# Substitutions in a minibinder against a VPS37 C-terminal domain-containing protein

The target is a VPS37 C-terminal domain-containing protein from Pentapetalae.

Target sequence: MFKFWGSQEEQVRPPPDVSTQSWYPPSVSSSRPGTPGSTSSNHSSSQRLSDRPQSPSHVSPAEAAGIISALKDKSVDELRKLLSDKDTYNQFFLSLDQVKIQNNLRDELRKETLQLASENLEKEPRIMELRNQCSIIRTTELAAAKEKLNELDQKKEEILKLCSPASLLRRLQESMKETEEESDNLHRQLLDREIDLSSFTHKYKKLRISYHQRALIQLAARTT

Starting binder sequence: MSKEEIIKFAYKLKKLFDKIIDKVLEIAEKSDDDDDDNKEIVVLILKKIDKFYKNLVQFVKKQL

Folding the sequences together gives this model.
């Protein structure tokens, strides 16, 4: 689960050469083509593109004219107050149209960023619920199924060891040795009068037929 | 001789030894149960038959 999720986010290439290309607010990217190379900042370079022999000295004429016009209407006392009183300077600064535009843009971006962060935080409870469901399945159903599979594999391996050709031949050889020992014991019992001849005959014939049959099976296993 | 022919011969040999043992035991059952010498002779004969069978099986194993 988390291996694929992390690898896709980790494959985002670094931005080539501009730090503003590396970041979009999500609301901004929804209104733009979805590439990381798109910038959200667009500076007013058109002022520099009107290159004439004297054009560098004419930077921002509309901005400057507006500011100069606002200052022209002030008395000497008002201008002194602007230079000495921080609150008066700040009020004049904030009243400028260019400052208002920049502040409005910043406030809009701030608002959009906060809304996106809020939307992401609202997804957290569902992510945690899904993680809990996966943990429960892993620790209960999957763990129990793995345990049963491992148990069945161990039983399978034990059966395969018992049924291997080498194991079967070894057990066959052991059985033949036990049959020979029992035959020798029957001989002794007959000679010591512990069994009668009829009982000996019945048991001995059974043992030797079984022994000879097992010897042939062992021989056939070698010829395959 | 092929491997199948060797196995077929070994099976016929097993049948022969089973018949010989059965015949020896049949003869032994008709004799008196009190004859300890007869019992020793029967046991000796049965041991020799089994030894011969065992040797023959080992010979067949060497041919394979």
């Amino acid at each position: 689960m988390f291996k694929f999720w992390g690898s896709q986010e980790e494959q985002v290439r670094p931005p080539p050469d501009v730090s503003t290309q590396s970041w979009y607010p999500p609301s901004v990217s929804s209104s733009r083509p979805g590439t990381p190379g798109s910038t959200s900042s667009n500076h007013s370079s058109s002022q520099r593109l009107s290159d004439r022999p004297q054009s560098p000295s004419h930077v921002s004429p509309a901005e400057a004219a507006g500011i100069i016009s606002a200052l022209k209407d002030k008395s000497v006392d008002e201008l002194r107050k602007l230079l000495s009183d921080k609150d008066t300077y700040n009020q004049f600064f904030l009243s400028l149209d260019q400052v208002k535009i920049q502040n409005n843009l910043r406030d809009e971006l701030r608002k959009e960023t906060l809304q996106l962060a809020s939307e992401n935080l609202e997804k957290e409870p569902r992510i945690m619920e899904l993680r809990n469901q996966c943990s429960i399945i892993r620790t209960t159903e999957l763990a129990a199924a793995k345990e049963k599979l491992n148990e069945l594999d161990q039983k399978k391996e034990e059966i395969l060891k018992l049924c291997s050709p080498a194991s079967l031949l070894r057990r066959l050889q052991e059985s033949m040795k036990e049959t020979e020992e029992e035959s020798d014991n029957l001989h002794r019992q007959l000679l010591d009068r512990e069994i009668d001849l009829s009982s000996f005959t019945h048991k001995y014939k059974k043992l030797r037929i079984s022994y000879h049959q097992r010897a042939l099976i062992q021989l056939a296993a070698r010829t395959t | 001789m092929s491997k199948e022919e060797i196995i077929k011969f070994a099976y016929k040999l097993k049948k022969l030894f089973d018949k010989i043992i059965d015949k020896v035991l049949e003869i032994a059952e008709k004799s008196d149960d009190d004859d300890d010498d007869n019992k020793e002779i029967v046991v000796l004969i049965l041991k020799k038959i089994d030894k011969f069978y065992k040797n023959l099986v080992q010979f067949v194993k060497k041919q394979l």

All structures and binding outcomes here are computed predictions, with no affinity measurements behind them.

## F17W+D34A

Against the starting design, our first reference, F17W+D34A is predicted to be damaging. Binder F17, on helix 1, only grazes target H212, while D34 in the binder's loop makes a backbone hydrogen bond to target R193. The variant cannot be placed reliably on the target. The larger indole may crowd the interface, or alanine may alter the loop, but the two effects cannot be separated.

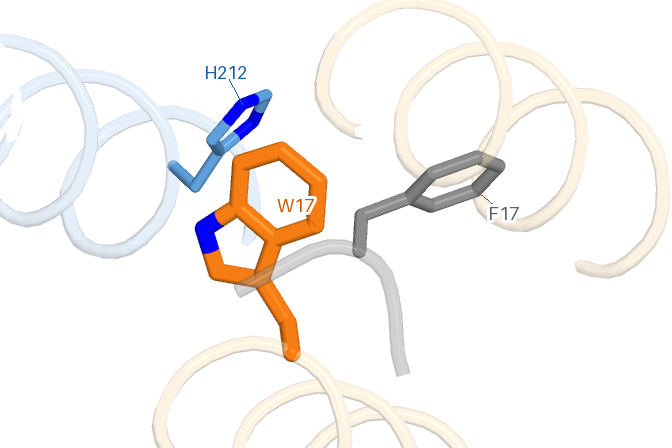
F17W beside target H212, with the old side chain gray, the new one orange and target residues blue. Throughout, dashed lines are the polar contacts of just the one model drawn; only those that persist from model to model count as bonds in the text.

## D18E+K39R

This pair is predicted to be advantageous and becomes the reference. On helix 2, K39 lies against target L190. Arginine keeps that contact, packs against target R193 despite their like charges, and hydrogen-bonds to the target backbone at L190 and I195. On helix 1, E18 gives up aspartate's hydrogen bond to target H212. Guanidinium suits backbone carbonyls well, so K39R is a plausible source of the gain, though it is not tested alone.

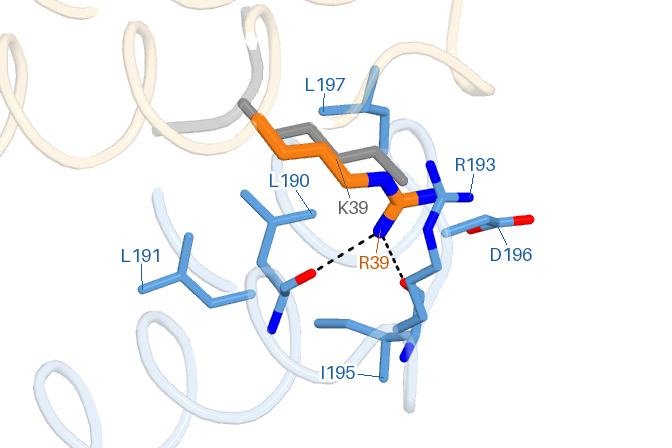
K39R among target L190, L191, R193, I195, D196 and L197.

## L25E

L25E, on helix 1, is predicted to be damaging. Leucine rests against target T201 and K205; glutamate keeps the T201 contact, forms a salt bridge with K205 and hydrogen-bonds to target H202. That looks attractive, but the new bonds may not repay the cost of stripping water from a carboxylate. Packing also shifts along the helix, with binder I7, K14 and I21 each losing a partner.

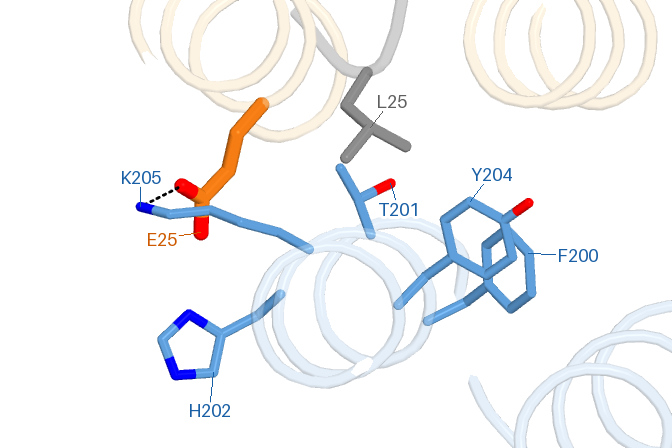
L25E with target F200, T201, H202, Y204 and K205.

## I21W+D33I

The prediction for I21W+D33I is strongly damaging. In the reference, I21 on helix 1 meets target R208, and loop residue D33 meets target L197. No credible bound arrangement emerges for the variant. Tryptophan may be too bulky here, or the loop may not accommodate a branched hydrophobic residue.

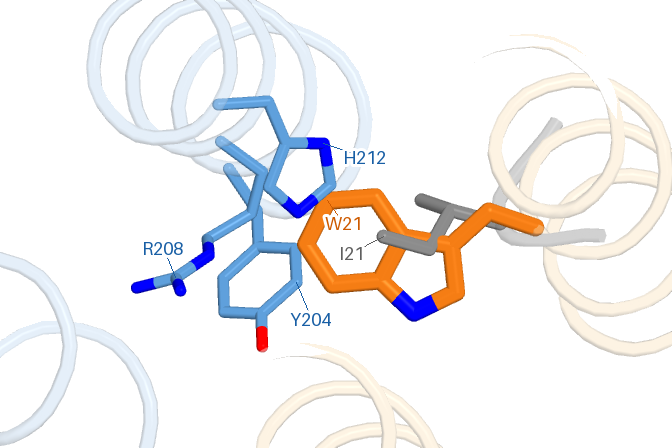
I21W near target Y204, R208 and H212, with the variant superposed on the earlier design's pose.

## K14R+R39F

K14R+R39F is also predicted to be severely damaging. K14, on helix 1, lies across target H212, Q213 and L216, while binder R39 holds the target backbone. Phenylalanine cannot supply arginine's side-chain hydrogen bonds, which offers one explanation, but the variant's placement is too uncertain to interpret and K14R may contribute.

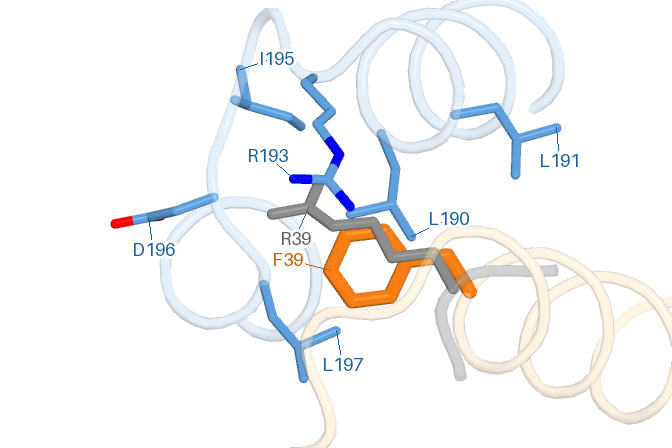
R39F alongside target L190, R193, I195 and L197.

## V42I

V42I, on helix 2, is predicted to be advantageous and is carried forward. Valine just reaches target L190 and F200; isoleucine also brushes target L197. The extra methylene probably fills this hydrophobic patch a little better, although the contacts remain light. Elsewhere, binder E29 trades packing against target T201 for a hydrogen bond to S198.

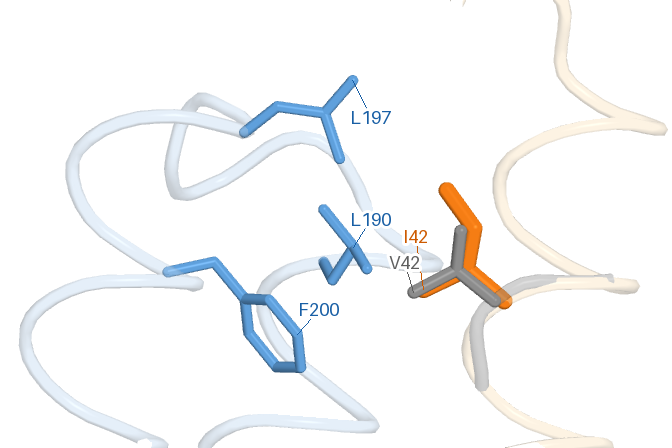
V42I facing target L190, L197 and F200.

## I27Y+K47F

Together, I27Y+K47F are predicted to be strongly damaging. I27 on helix 1 has no persistent contact with the target, whereas K47 on helix 2 leans on target H187. The variant yields no dependable complex, so contacts cannot explain the result. One possibility is that tyrosine disturbs the binder's own fold.

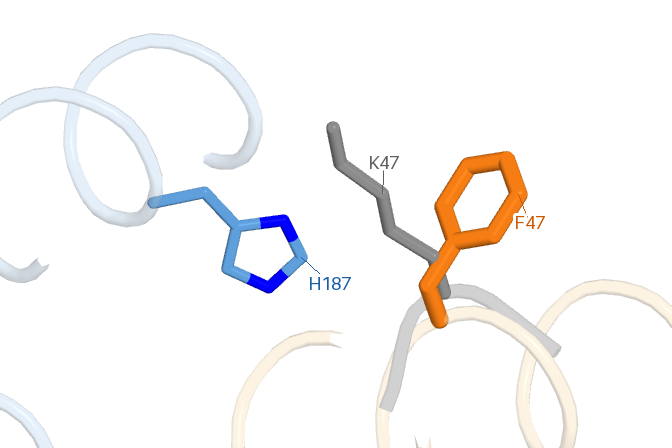
K47F next to target H187.

## Y53F+K54E

This helix 2 pair is predicted to be highly damaging. Y53 packs against target Y211, H212 and A215, of which phenylalanine retains only H212. K54 forms a salt bridge with target E180, and glutamate puts a negative charge beside that acid instead. Repulsion is a likely cause, apparently not offset by a new hydrogen bond from E54 to target Y211, though the reduced packing could also matter.

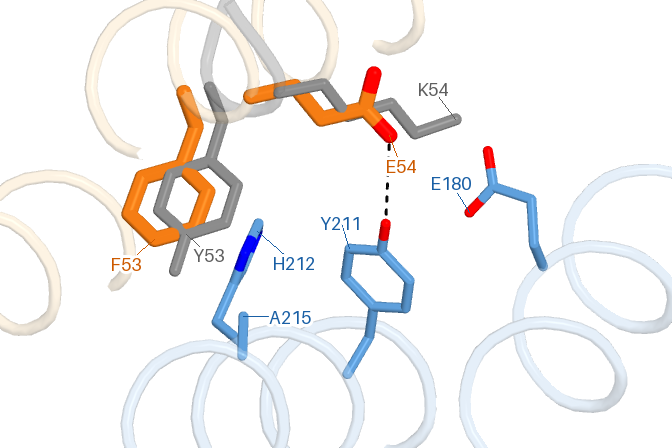
Y53F+K54E with target E180, Y211, H212 and A215.

## L16E+R39K

L16E+R39K is predicted to be severely damaging. Lysine at binder position 39 still touches target L190 but lacks arginine's backbone hydrogen bonds, and binder D50 loses its hydrogen bond to target Y204. Position 16, on helix 1, makes no lasting target contact as either residue, so any harm there probably comes from introducing charge into the binder's own packing.

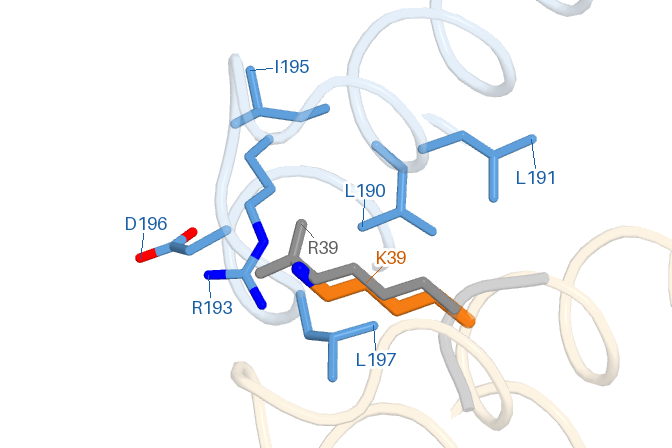
R39K near target L190, R193, I195 and L197.

## Y11F+K14H+L25E

These helix 1 substitutions are predicted to be tolerated, with essentially no net change, and the reference stays. F11 settles against target L216, which tyrosine only skims, and H14 adds target I209 to lysine's contacts. E25 again bonds to target H202 and K205. Since L25E alone is unfavorable in an earlier background, the other two may be compensating for it.

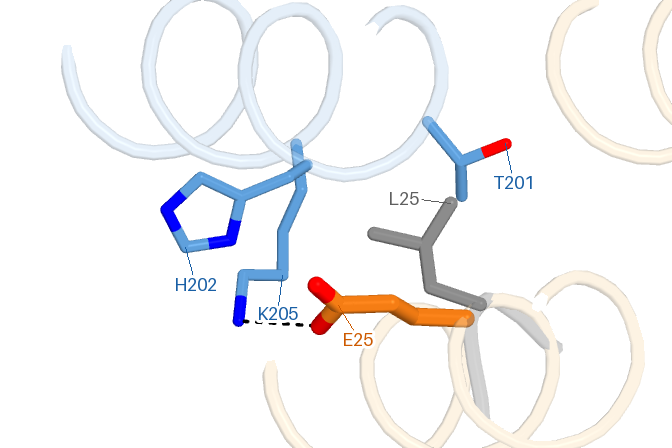
L25E with target T201, H202 and K205, the old binder superposed on the new pose.

## Y11F+K14H+I21M

Y11F+K14H+I21M is predicted to be advantageous, and all three enter the reference. F11 and H14 repeat their contacts from the previous variant, while position 25 remains leucine. Binder position 21 switches from target R208 to Y204, perhaps because flexible methionine adapts well to an aromatic ring. Binder F17 now packs against target R208 and H212. The gain could reflect adding I21M, leaving out L25E, or both.

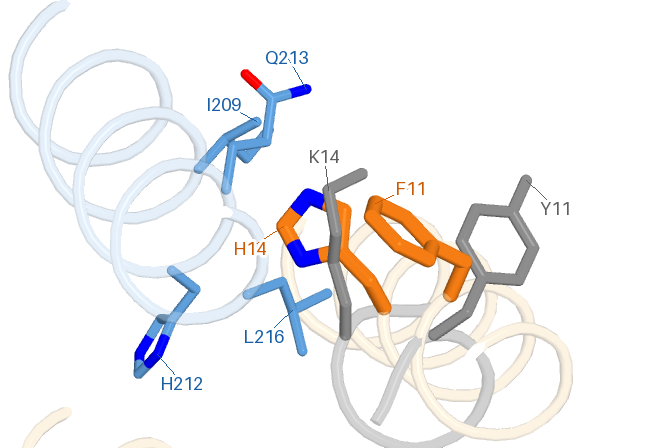
Y11F+K14H against target I209, H212, Q213 and L216.

## R39W

On its own, R39W is predicted to be strongly damaging. Tryptophan finds hydrophobic partners in target L190, L191 and L197, but the hydrogen bonds to the backbone of L190 and I195 disappear. This variant isolates binder position 39, and suggests that where the target helix turns into a loop, arginine's polar contacts are worth more than added hydrophobic surface.

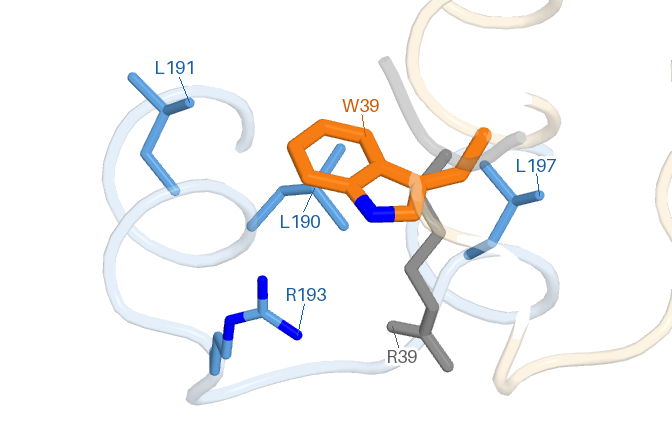
R39W among target L190, L191, R193 and L197, with the old binder overlaid on the new pose.

## F17L+A28K

The helix 1 variant F17L+A28K is predicted to be highly damaging. The F17 ring lies against target R208 and H212, both good partners for an aromatic face, and leucine holds neither. K28 packs against target L197, which alanine hardly reaches, while binder M21 leaves target Y204. Loss of the ring is a reasonable explanation, but lysine's bulk may contribute.

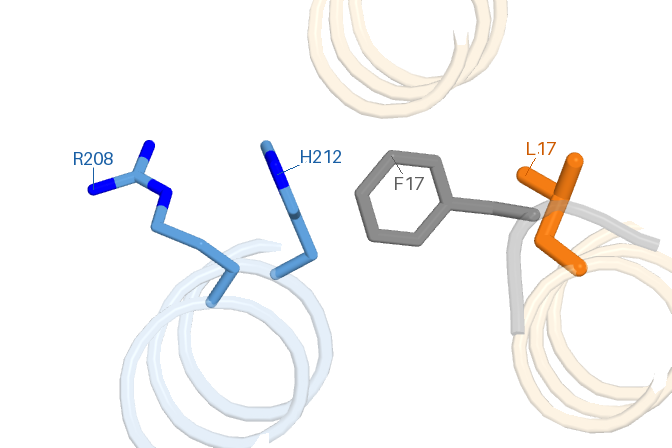
F17L beside target R208 and H212.

## H14Y+D35S+R39K

This combination is predicted to be severely damaging. Y14 keeps histidine's packing and hydrogen-bonds to target Q213 and the backbone of I209, so little seems amiss there. In the loop, S35 loses aspartate's faint contact with target R193, and binder K39 again lacks the bonds to the target backbone. The parallel with L16E+R39K points toward the missing arginine without proving it responsible.

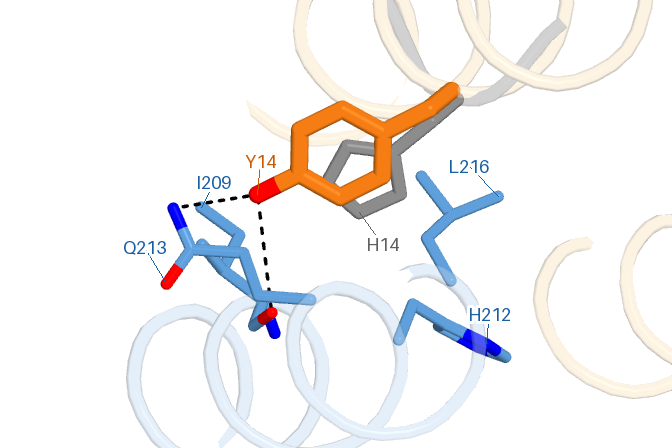
H14Y with target I209, H212, Q213 and L216.

## K47F+Y53F

K47F+Y53F, both on helix 2, is predicted to be advantageous and becomes the reference. F47 keeps the contact with target H187 and adds Y204; F53 stays against target H212 and adds L216. Broader aromatic and hydrophobic packing plausibly accounts for the gain. Both substitutions appear in earlier damaging pairs, which shifts suspicion to their partners, I27Y and K54E, although the background has since changed.

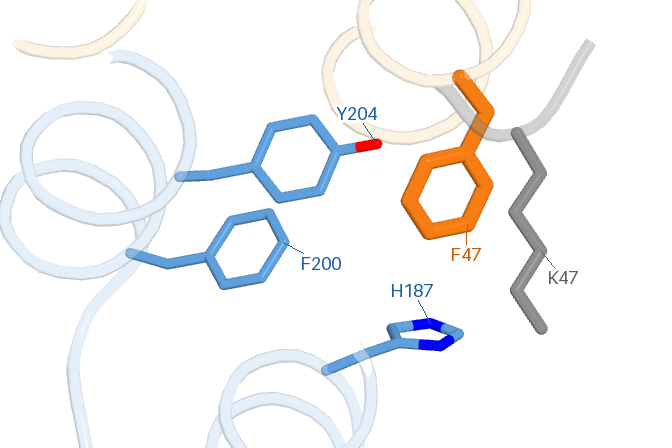
K47F facing target H187, F200 and Y204.

## E18D+A28H+R39E

E18D+A28H+R39E is predicted to be strongly damaging. D18 keeps the contact with target I209 and gains a salt bridge to K205. However, H28 loses alanine's packing against target L197 and T201, perhaps for lack of room. E39 loses the hydrogen bond to the target's L190 backbone and forms no salt bridge with target R193, despite the complementary charge. No single substitution can be blamed.

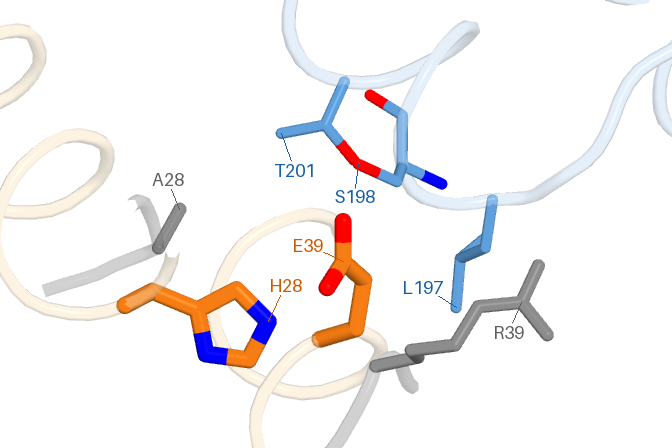
A28H+R39E near target L197, S198 and T201, with the old binder aligned to the new pose.

## The final design and what the target favors

The best design is the one reached with K47F+Y53F. It carries Y11F+K14H+D18E+I21M+K39R+V42I+K47F+Y53F, has a confidently modelled interface and is predicted to be far better than the start.

Final binder sequence: MSKEEIIKFAFKLHKLFEKIMDKVLEIAEKSDDDDDDNREIIVLILFKIDKFFKNLVQFVKKQL

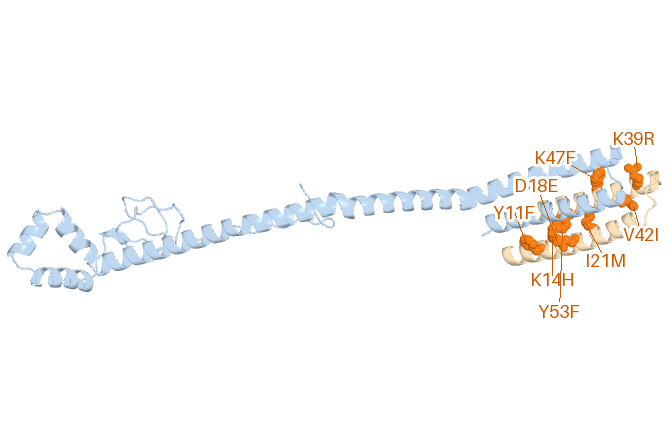
The whole final complex, with the target pale blue, the binder pale orange and side chains that differ from the start as orange spheres.

The predictions favor hydrophobic and aromatic side chains along the target helix running from L197 to T223. On binder helix 1, F11 and H14 cover the region around target L216, F17 offers a ring to target R208 and H212, and M21 and L25 pack around target Y204 and K205. On helix 2, I42 meets target L197, F47 spans target H187 and Y204, and F53 lies against target H212 and L216. Of the retained substitutions, only V42I is tested alone.

They also favor specific polar partners around that packing. Arginine at binder position 39 is the best supported, probably because it bonds to the target backbone: every variant replacing it fares far worse. Binder K54 pairs with target E180, and binder D22, D36 and D50 form salt bridges with target K205, R193 and R208, respectively, although these acids are never varied.

The clearest things to avoid in the binder are tryptophan at 39 and glutamate in place of L25. With less certainty, because they come in combinations, the predictions also disfavor acids at 16 and 54, replacement of F17, tryptophan at 21, and larger side chains at 27 and 28.